# Side-chain swaps in a minibinder against FabG1

The target is 3-oxoacyl-[acyl-carrier-protein] reductase FabG1.

Target sequence: MKNIVIVGGSKGIGKAILEKQVQDNYVHNLSRSQPEISNFNLKHYSVNILEDELPTIEEVDTLIYCPGSITLKPILNLTLDTFRNDYEINVIGAVRAIQHFLPPLKKSPNANILLFSTVAVKLGMPFHASIAAAKAGVEGLVRTLGAELASTVRVNAIAPTITETELSSSILRNDRMKLLMKERHPLKNYLQPEEVAGLADYLISDSAKSISGQVFQMDYGMVSFKI

Starting binder sequence: SLAERLAEEAEGMSLAEQFRLFQEVLAENFGIDLGFEFDEDELDDDDIEDIFNEYFYFAYYEATDKGDEEAKEIIQEMHDLVDEYLKNQ

The predicted pose of the binder on its target:
């Protein structure tokens, strides 16, 4: 069994990853809120990744950083503090987790780090200026740390399109909005968090040992082509 | 102008009332009707603001598809009115 550190595993995509990984691995979940499930393989640490001291975990094979934020506003309505906050949560939090867990990660025979980007980095979308800038920084971390940590730690990211979670905005209760969201994708669907968890499971596995420095668009065709 | 009339009509409205007005304006003047409904009793102002941001993103996308520059400008004005409301709360 591997030791997997998940930051932000109590909600959304992180929750789906946590639920998949506890079946076969030890999972250390770092988040403010408790996960909804209990499992003998699961240990939860109540922490704010941006402010609190992080726990010492002696064996770490995988680090997954799931926290994120998004504010959709025109460029004139995005404050400088919104840009700073998005950068703190999406980039600085990831760096804090990486710096803290890198020593035990380097001792693992097949260590890896999984980060999260967004389709909005590659596909220009109105109102996404703050999150797109922050997530481009994450994609930069993937490549530079993939190079720096080569031979010891693999570093990859998933860039998902809109993903339906229990905490999705009230707007997804509207059948018309669901249809519009599906129609914007060439493959006529959007993501479920379990689909993202499936790719995450592959990327952190020993089967992915040839894969590092990569950002995977999980997007139902949205970024790559138009039909 | 429509922007001046919008600002005048929105004056004194709650955030939820503004959202309903803005949906009507977009539907009636620009044919942008996303059909969004919500229950004010279940949502606080922070929830309603998040809904605004997503709704206006989709409305702006539709205005772009139509090539409707006036609709894009009115959506910008709607954002400005929401920002002013929130600063005064």
């Amino acid at each position: 069994m591997k030791n997997i550190v998940i930051v932000g595993g109590s909600k959304g995509i992180g929750k789906a990853i946590l639920e998949k990984q506890v079946q076969d691995n030890y999972v250390h979940n770092l988040s403010r809120s408790q996960p909804e499930i209990s499992n003998f393989n699961l240990k939860h640490y109540s922490v704010n990744i941006l402010e609190d001291e992080l726990p010492t975990i002696e064996e770490v094979d995988t680090l997954i950083y799931c926290p994120g934020s998004i504010t959709l506003k025109p460029i004139l309505n995005l404050t400088l503090d919104t840009f700073r906050n998005d950068y703190e949560i999406n980039v600085i939090g990831a760096v804090r987790a990486i710096q803290h867990f890198l020593p035990p990660l380097k001792k693992s025979p097949n260590a890896n780090i999984l980060l999260f980007s967004t389709v909005a980095v590659k596909l220009g979308m109105p109102f996404h200026a703050s999150i797109a800038a922050a997530k481009a920084g994450v994609e930069g971390l993937v490549r530079t740390l993939g190079a720096e940590l080569a031979s010891t730690v693999r570093v990859n990211a998933i860039a998902p399109t809109i993903t339906e979670t229990e905490l999705s905005s009230s707007i997804l209760r509207n059948d018309r909005m669901k249809l519009l969201m599906k129609e914007r994708h060439p493959l006529k669907n959007y993501l479920q968090p379990e689909e993202v968890a499936g790719l995450a499971d592959y990327l952190i596995s020993d089967s992915a040992k040839s894969i590092s420095g990569q950002v995977f668009q999980m997007d139902y065709g949205m970024v790559s082509f138009k039909i | 102008s429509l922007a001046e009339r919008l600002a005048e009509e929105a004056e004194g409205m709650s955030l939820a009332e503004q959202f309903r007005l803005f949906q009507e304006v977009l539907a009636e003047n620009f044919g942008i009707d996303l059909g969004f409904e919500f229950d004010e009793d279940e949502l606080d102002d922070d929830d309603i603001e998040d809904i605004f941001n997503e709704y206006f993103y989709f409305a702006y996308y539709e205005a772009t598809d139509k090539g409707d520059e006036e609709a894009k400008e009115i959506i910008q004005e709607m954002h400005d009115l929401v920002d002013e409301y929130l600063k005064n709360q």

Every complex described here is modeled, and every binding outcome is a prediction from those models rather than a measurement.

## Helix 3 and the binder loop

In round 1, the binder is altered by F58V in helix 3, and its predicted grip on the target stays about the same. F58 lies against target M177, M181 and R184. The smaller valine keeps both methionines and gives up the arginine, suggesting that this nonpolar patch does not require an aromatic ring. The starting design remains the current lead.

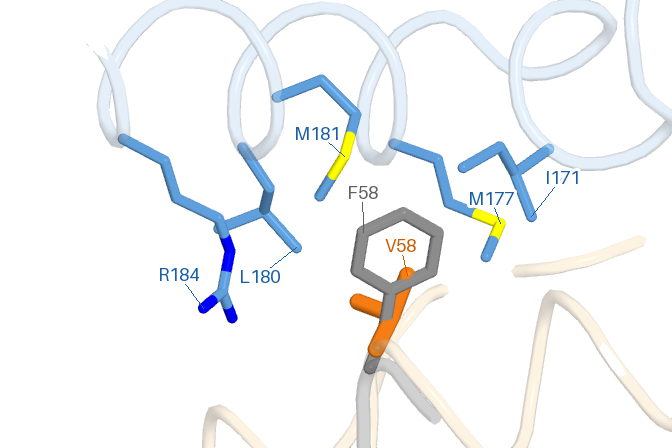
F58V beside target I171, M177, L180, M181 and R184, with the old side chain gray, the new one orange and target residues blue. Each close-up shows one of several predicted models, with close polar atoms joined by dashes; the text counts only contacts that most of the models share.

The F36W loop variant of round 2 is predicted to bind about as well as the current lead. Tryptophan retains phenylalanine's contact with target I171, reaches target S170 and hydrogen-bonds to its backbone. Elsewhere, binder H79 loses target F127. Gains and losses may cancel, and the swap is not kept.

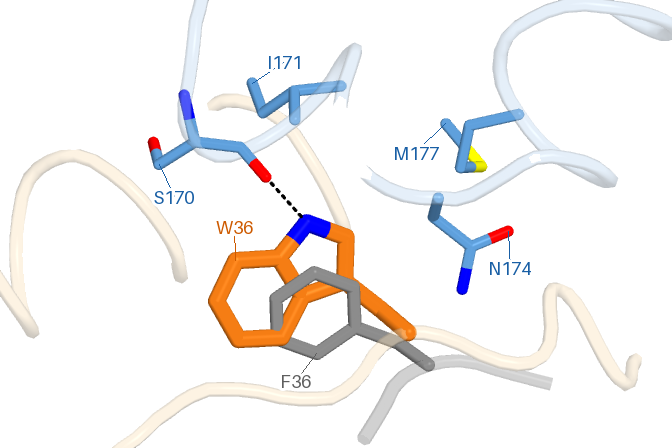
F36W with target S170, I171, N174 and M177.

Round 3 pairs F36Q with Y55R in helix 3, which, per the model, probably lowers affinity. Polar glutamine gives up the packing against target I171 and only grazes target R173, while position 55 stays marginal. Binder D33 and G35 lose their backbone hydrogen bonds to target R176 and N174. A less secure loop may outweigh a new salt bridge from binder E62 to target R176.

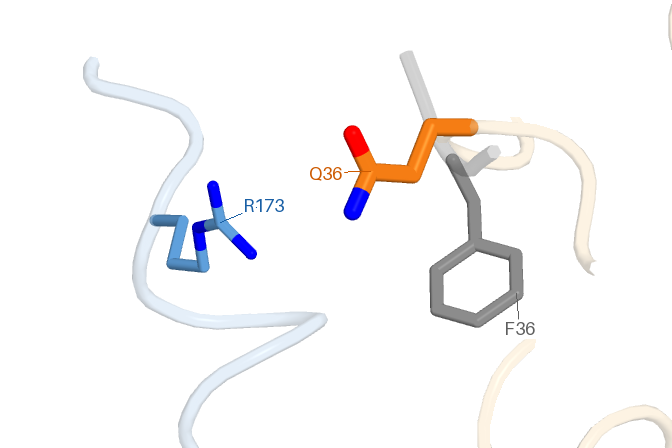
F36Q near target R173, with the old binder superimposed on the new pose.

In round 4, the combined effect of L34R, E49G and Y55A is a large drop in predicted target engagement. In the loop, arginine trades leucine's contact with target M177 for target L180. In helix 3, glycine removes the salt bridge to target K73, and alanine loses a faint contact with target I171. Lost charge pairing and nonpolar packing are both plausible costs, but they cannot be separated.

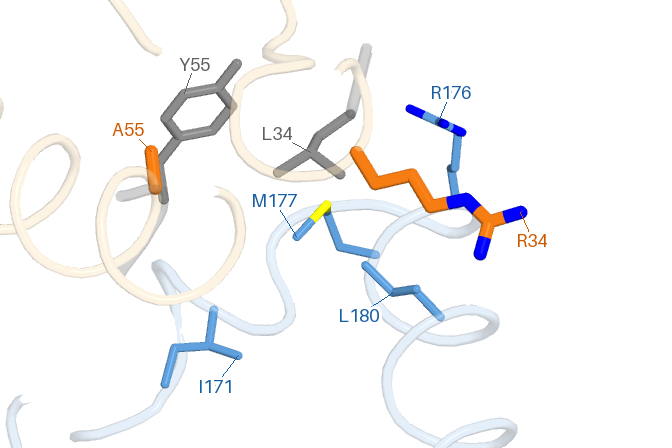
L34R and Y55A with target I171, R176, M177 and L180.

Once E54G and Y61L enter helix 3 in round 5, binding is expected to increase. Glycine largely withdraws from target I171, which binder F58 now reaches. Leucine keeps tyrosine's contact with target R184 and adds the nonpolar ring of target P126. Binder D65 also forms a salt bridge with target R184, and binder F36 moves from target I171 to R173. The smaller side chains may let the helix settle differently, though neither earns the credit alone. Both are carried forward in the current lead.

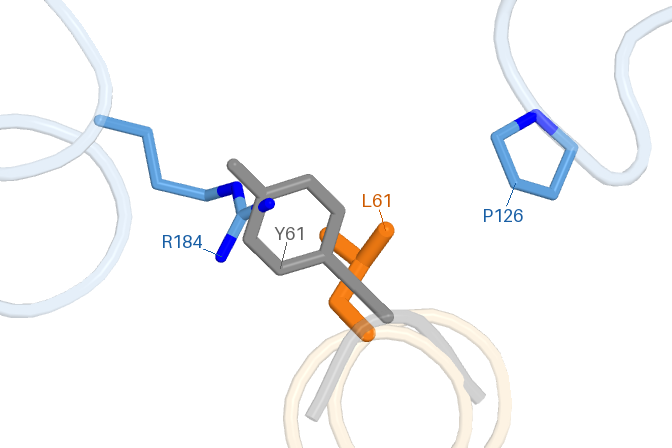
Y61L with target P126 and R184.

Round 6 combines L34Q with the reversal L61Y, and the variant is predicted to perform far worse than the current lead. Position 34 loses its backbone hydrogen bond to target N174 and merely brushes target R176 and L180. Tyrosine keeps target R184 but not P126. Weakening the loop and helix contacts together could explain the size of the drop.

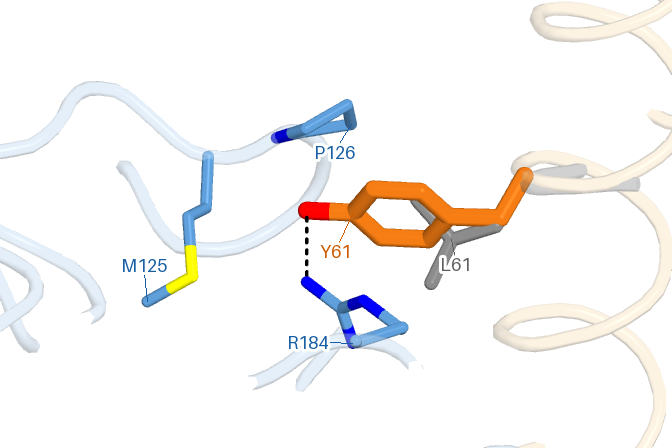
L61Y with target M125, P126 and R184.

## Helix 4 and the patch around target K73 and N77

Round 7 alters the binder by E49V in helix 3 and D80M in helix 4, loosening its modeled grip. Valine cannot replace glutamate's salt bridge with target K73, and methionine loses aspartate's hydrogen bond to target N77. Binder Q76 loses its bond to that asparagine too. New packing elsewhere, on target M177 and F127, apparently fails to make up for these polar pairings.

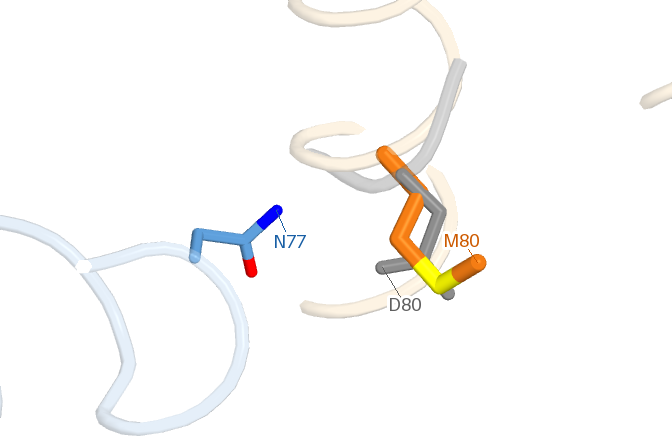
D80M beside target N77.

In round 8, Q76N in helix 4 is expected to leave the binder about equally able to bind. Glutamine rests on target P74 and hydrogen-bonds to target N77, whereas asparagine, one carbon shorter, only skims them. The contacts do not explain why this costs so little. The current lead keeps Q76.

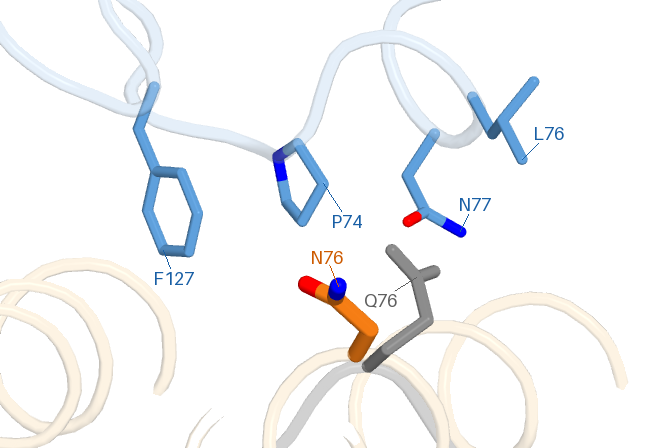
Q76N with target P74, L76, N77 and F127.

Per the model, H79S in round 9 probably makes little difference to affinity. The helix 4 histidine spans target K73, P74 and N77, of which serine reaches only the proline. Binder Q76 picks up target L76, which may compensate in part. The ring appears dispensable here, but the swap is not adopted.

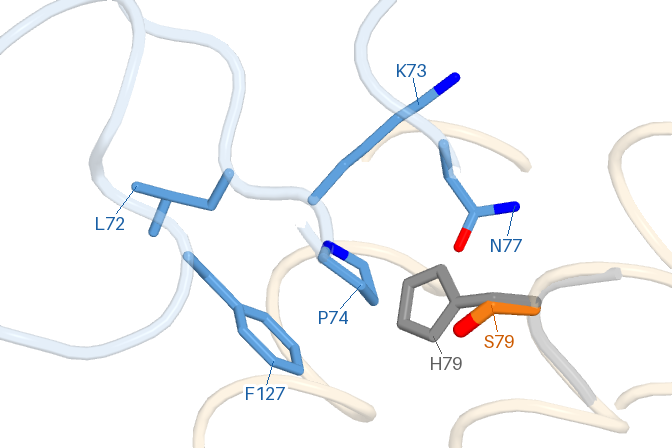
H79S with target L72, K73, P74, N77 and F127.

## The binding faces of helices 3 and 4

In round 10, the computed effect of Y57V with L61F in helix 3 is reduced target engagement. Valine retains target L72 and F127 but falls short of target H128. Phenylalanine, like tyrosine before it, contacts target R184 without P126. Both new residues are hydrophobic, so reach and shape may matter more here than nonpolar character alone.

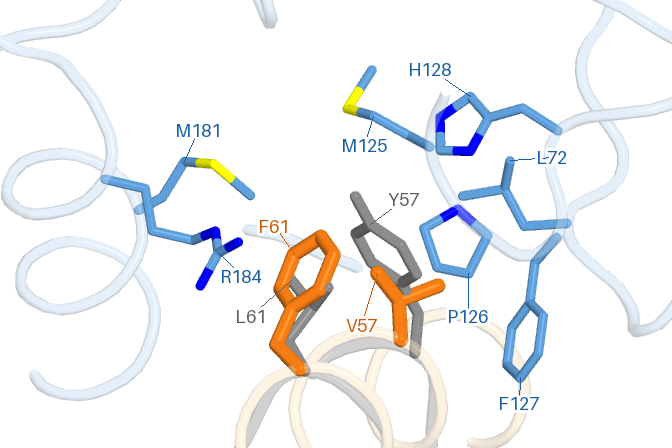
Y57V and L61F with target L72, P126, F127, H128 and R184 among their neighbors.

With F58V, Y60M and L61Q together in round 11, binding is expected to decrease sharply. Valine keeps target M177 and M181 but loses target I171 and L180. Methionine preserves tyrosine's contacts with target P126 and F127. Glutamine hydrogen-bonds to target R184 but leaves target P126. Thinner nonpolar packing along helix 3 is a likely cause, though no single swap can be blamed.

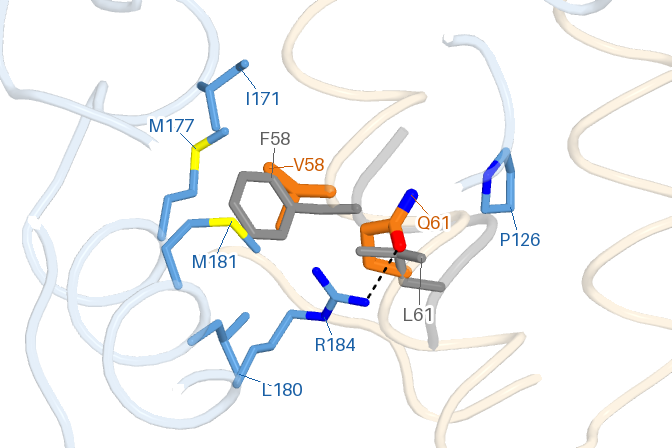
F58V and L61Q with target P126, I171, M177, L180, M181 and R184.

The round 12 variant, with F56R in helix 3 and D83L in helix 4, performs worse than the current lead in the model. Arginine replaces a peripheral phenylalanine and brings a positive charge close to target K73. Leucine removes aspartate's salt bridge to that same lysine and its hydrogen bond to target N77. Both swaps plausibly make the binder less hospitable to the lysine.

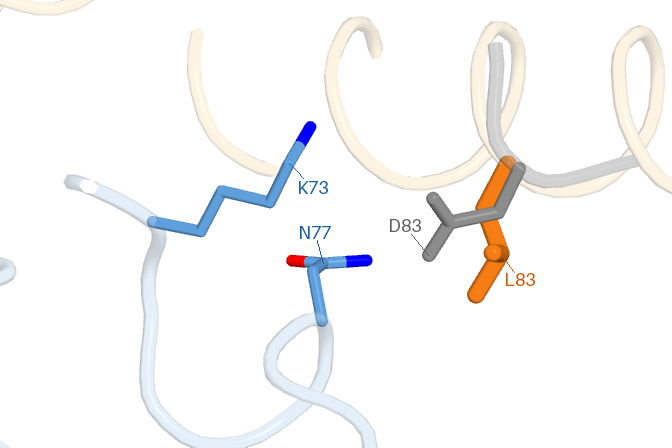
D83L with target K73 and N77.

Round 13 alters the current lead by F58V alone, and its predicted grip tightens. Valine contacts target I171, M177 and M181, while binder E62 takes over the contact with target L180. The same swap is neutral in round 1, where valine does not reach target I171, so its benefit seems to depend on the setting provided by binder G54 and L61. V58 is carried forward.

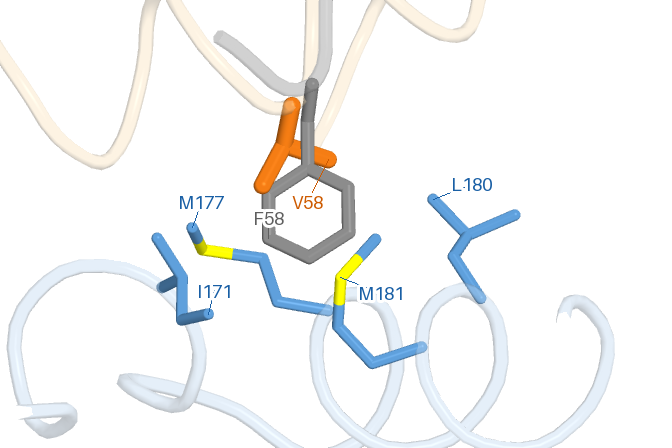
F58V with target I171, M177, L180 and M181.

## The loop and the flanks of helix 3

The F36V variant of round 14 is predicted to be about as able to bind as the current lead. Packing at this loop position shifts from target R173 to M177. Binder E37 gains a backbone hydrogen bond to target R173, and binder E62 a salt bridge with target R176. These additions bring no clear advantage, and F36 stays.

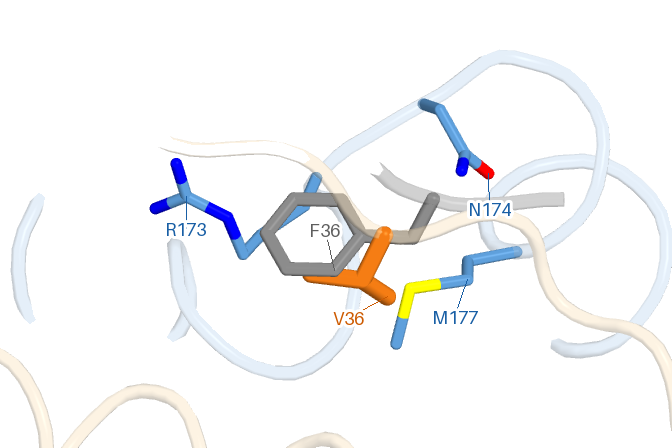
F36V with target R173, N174 and M177.

Round 15 brings N53Q and L61V in helix 3 and D80S in helix 4, which probably lower affinity according to the model. Glutamine adds a hydrogen bond to the backbone of target L72, and serine preserves the one to target N77. However, both the shorter V61 and binder Y57 lose target P126, and binder Q76 loses its bond to target N77. These losses may outweigh the added bond.

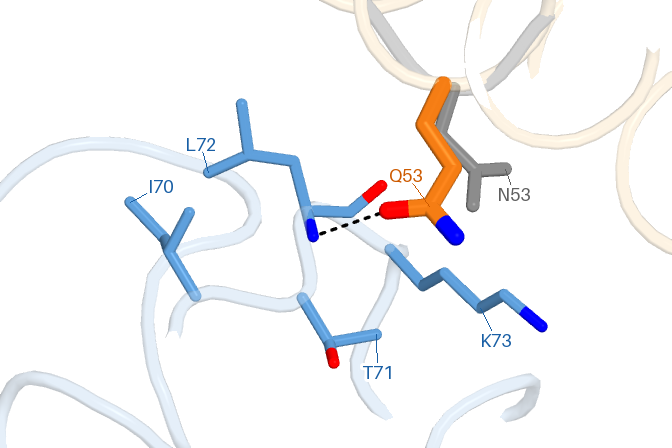
N53Q with target I70, T71, L72 and K73.

In round 16, the effect of F36V together with I51Q and F56A in helix 3 is improved predicted engagement. Valine now touches both target R173 and M177. Glutamine keeps isoleucine's packing on that arginine and adds a hydrogen bond, and the backbone of binder E37 bonds to it as well. Position 56 still only grazes target F127. Since F36V alone is neutral, the gain seems to need at least one of the other swaps. All three join the current lead.

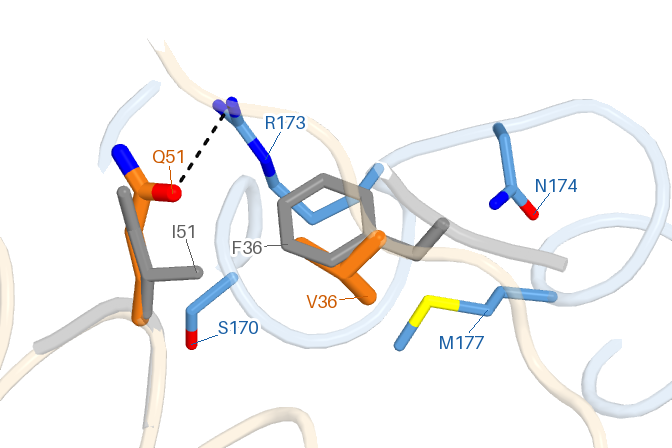
F36V and I51Q with target S170, R173, N174 and M177.

Once V36L, G54S and D65G are introduced in round 17, binding is expected to decrease. Leucine loses target M177, and glycine removes the salt bridge from helix 3 to target R184. Serine hydrogen-bonds to target S170 and meets target I171, but binder V58 loses that isoleucine. The new contacts apparently do not repay those given up.

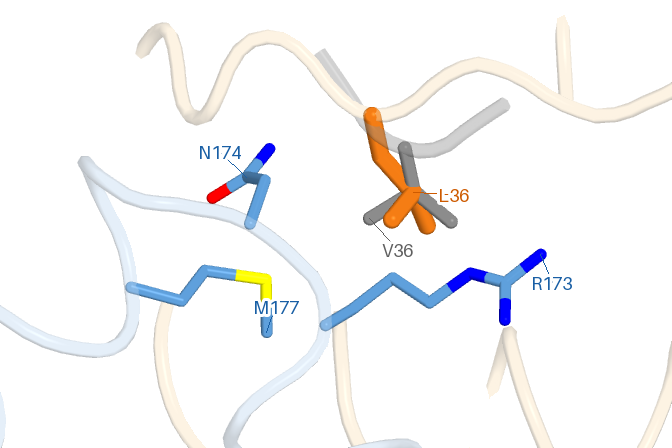
V36L with target R173, N174 and M177.

In round 18, the L61E variant is predicted to perform on par with the current lead. Glutamate loses target P126, as does binder Y57, but forms a salt bridge with target R184, while binder I75 gains target F127. Charge pairing may offset the lost nonpolar contact. L61 is retained.

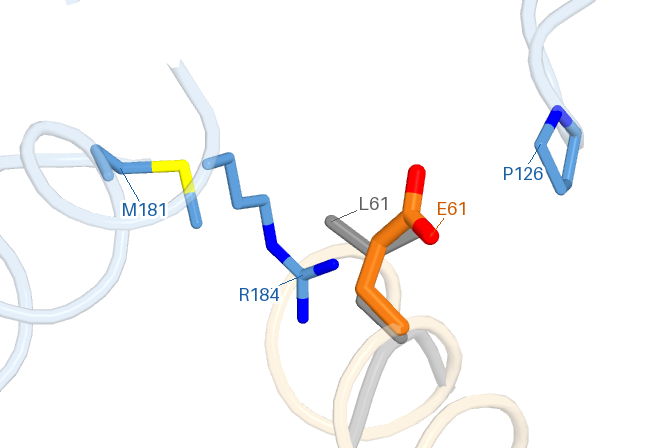
L61E with target P126, M181 and R184.

## The whole interface

The best design overall is that of round 16, carrying F36V, I51Q, E54G, F56A, F58V and Y61L. It is predicted to bind far better than the starting design, and its interface is modeled with confidence.

Final binder sequence: SLAERLAEEAEGMSLAEQFRLFQEVLAENFGIDLGVEFDEDELDDDDIEDQFNGYAYVAYLEATDKGDEEAKEIIQEMHDLVDEYLKNQ

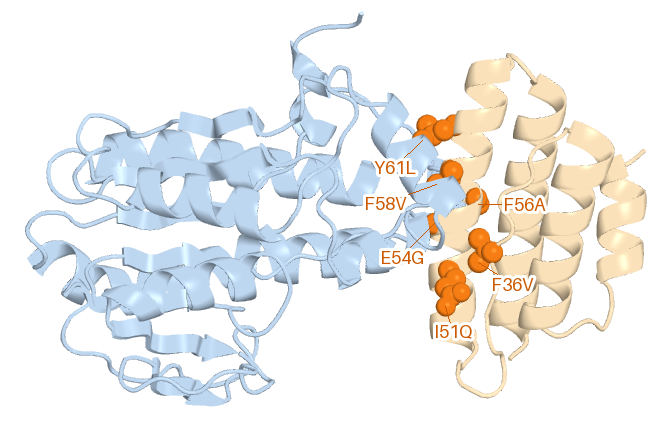
The final complex, with the target pale blue, the binder pale orange and side chains that differ from the start as orange spheres.

The predictions favor a largely nonpolar center on binder helix 3. Y57 and Y60 cover the surface around target P126 and F127, and a compact V58 meets target I171, M177 and M181 when accompanied by G54 and L61. Leucine at 61 spans target P126 and R184, and glutamate is a comparable alternative. Variants that replace this leucine with an aromatic residue, glutamine or valine all fare worse, although each also carries other swaps.

Around that center, the predictions favor acidic and polar partners: binder E49 and D83 for target K73, binder D65 for target R184, and a hydrogen-bonding residue at 80 for target N77. In the loop, they favor nonpolar residues at 34 and 36 and backbone hydrogen bonds to target R173 and N174, with binder Q51 also engaging that arginine. Binder positions 76 and 79 each tolerate a smaller polar residue.

On the evidence of combined swaps, the changes to avoid are stripping the acids that pair with target K73 and R184, placing positive charge near that lysine, and making binder positions 34 or 36 polar. An extra hydrogen bond is not enough to improve predicted binding when existing packing is lost along with it.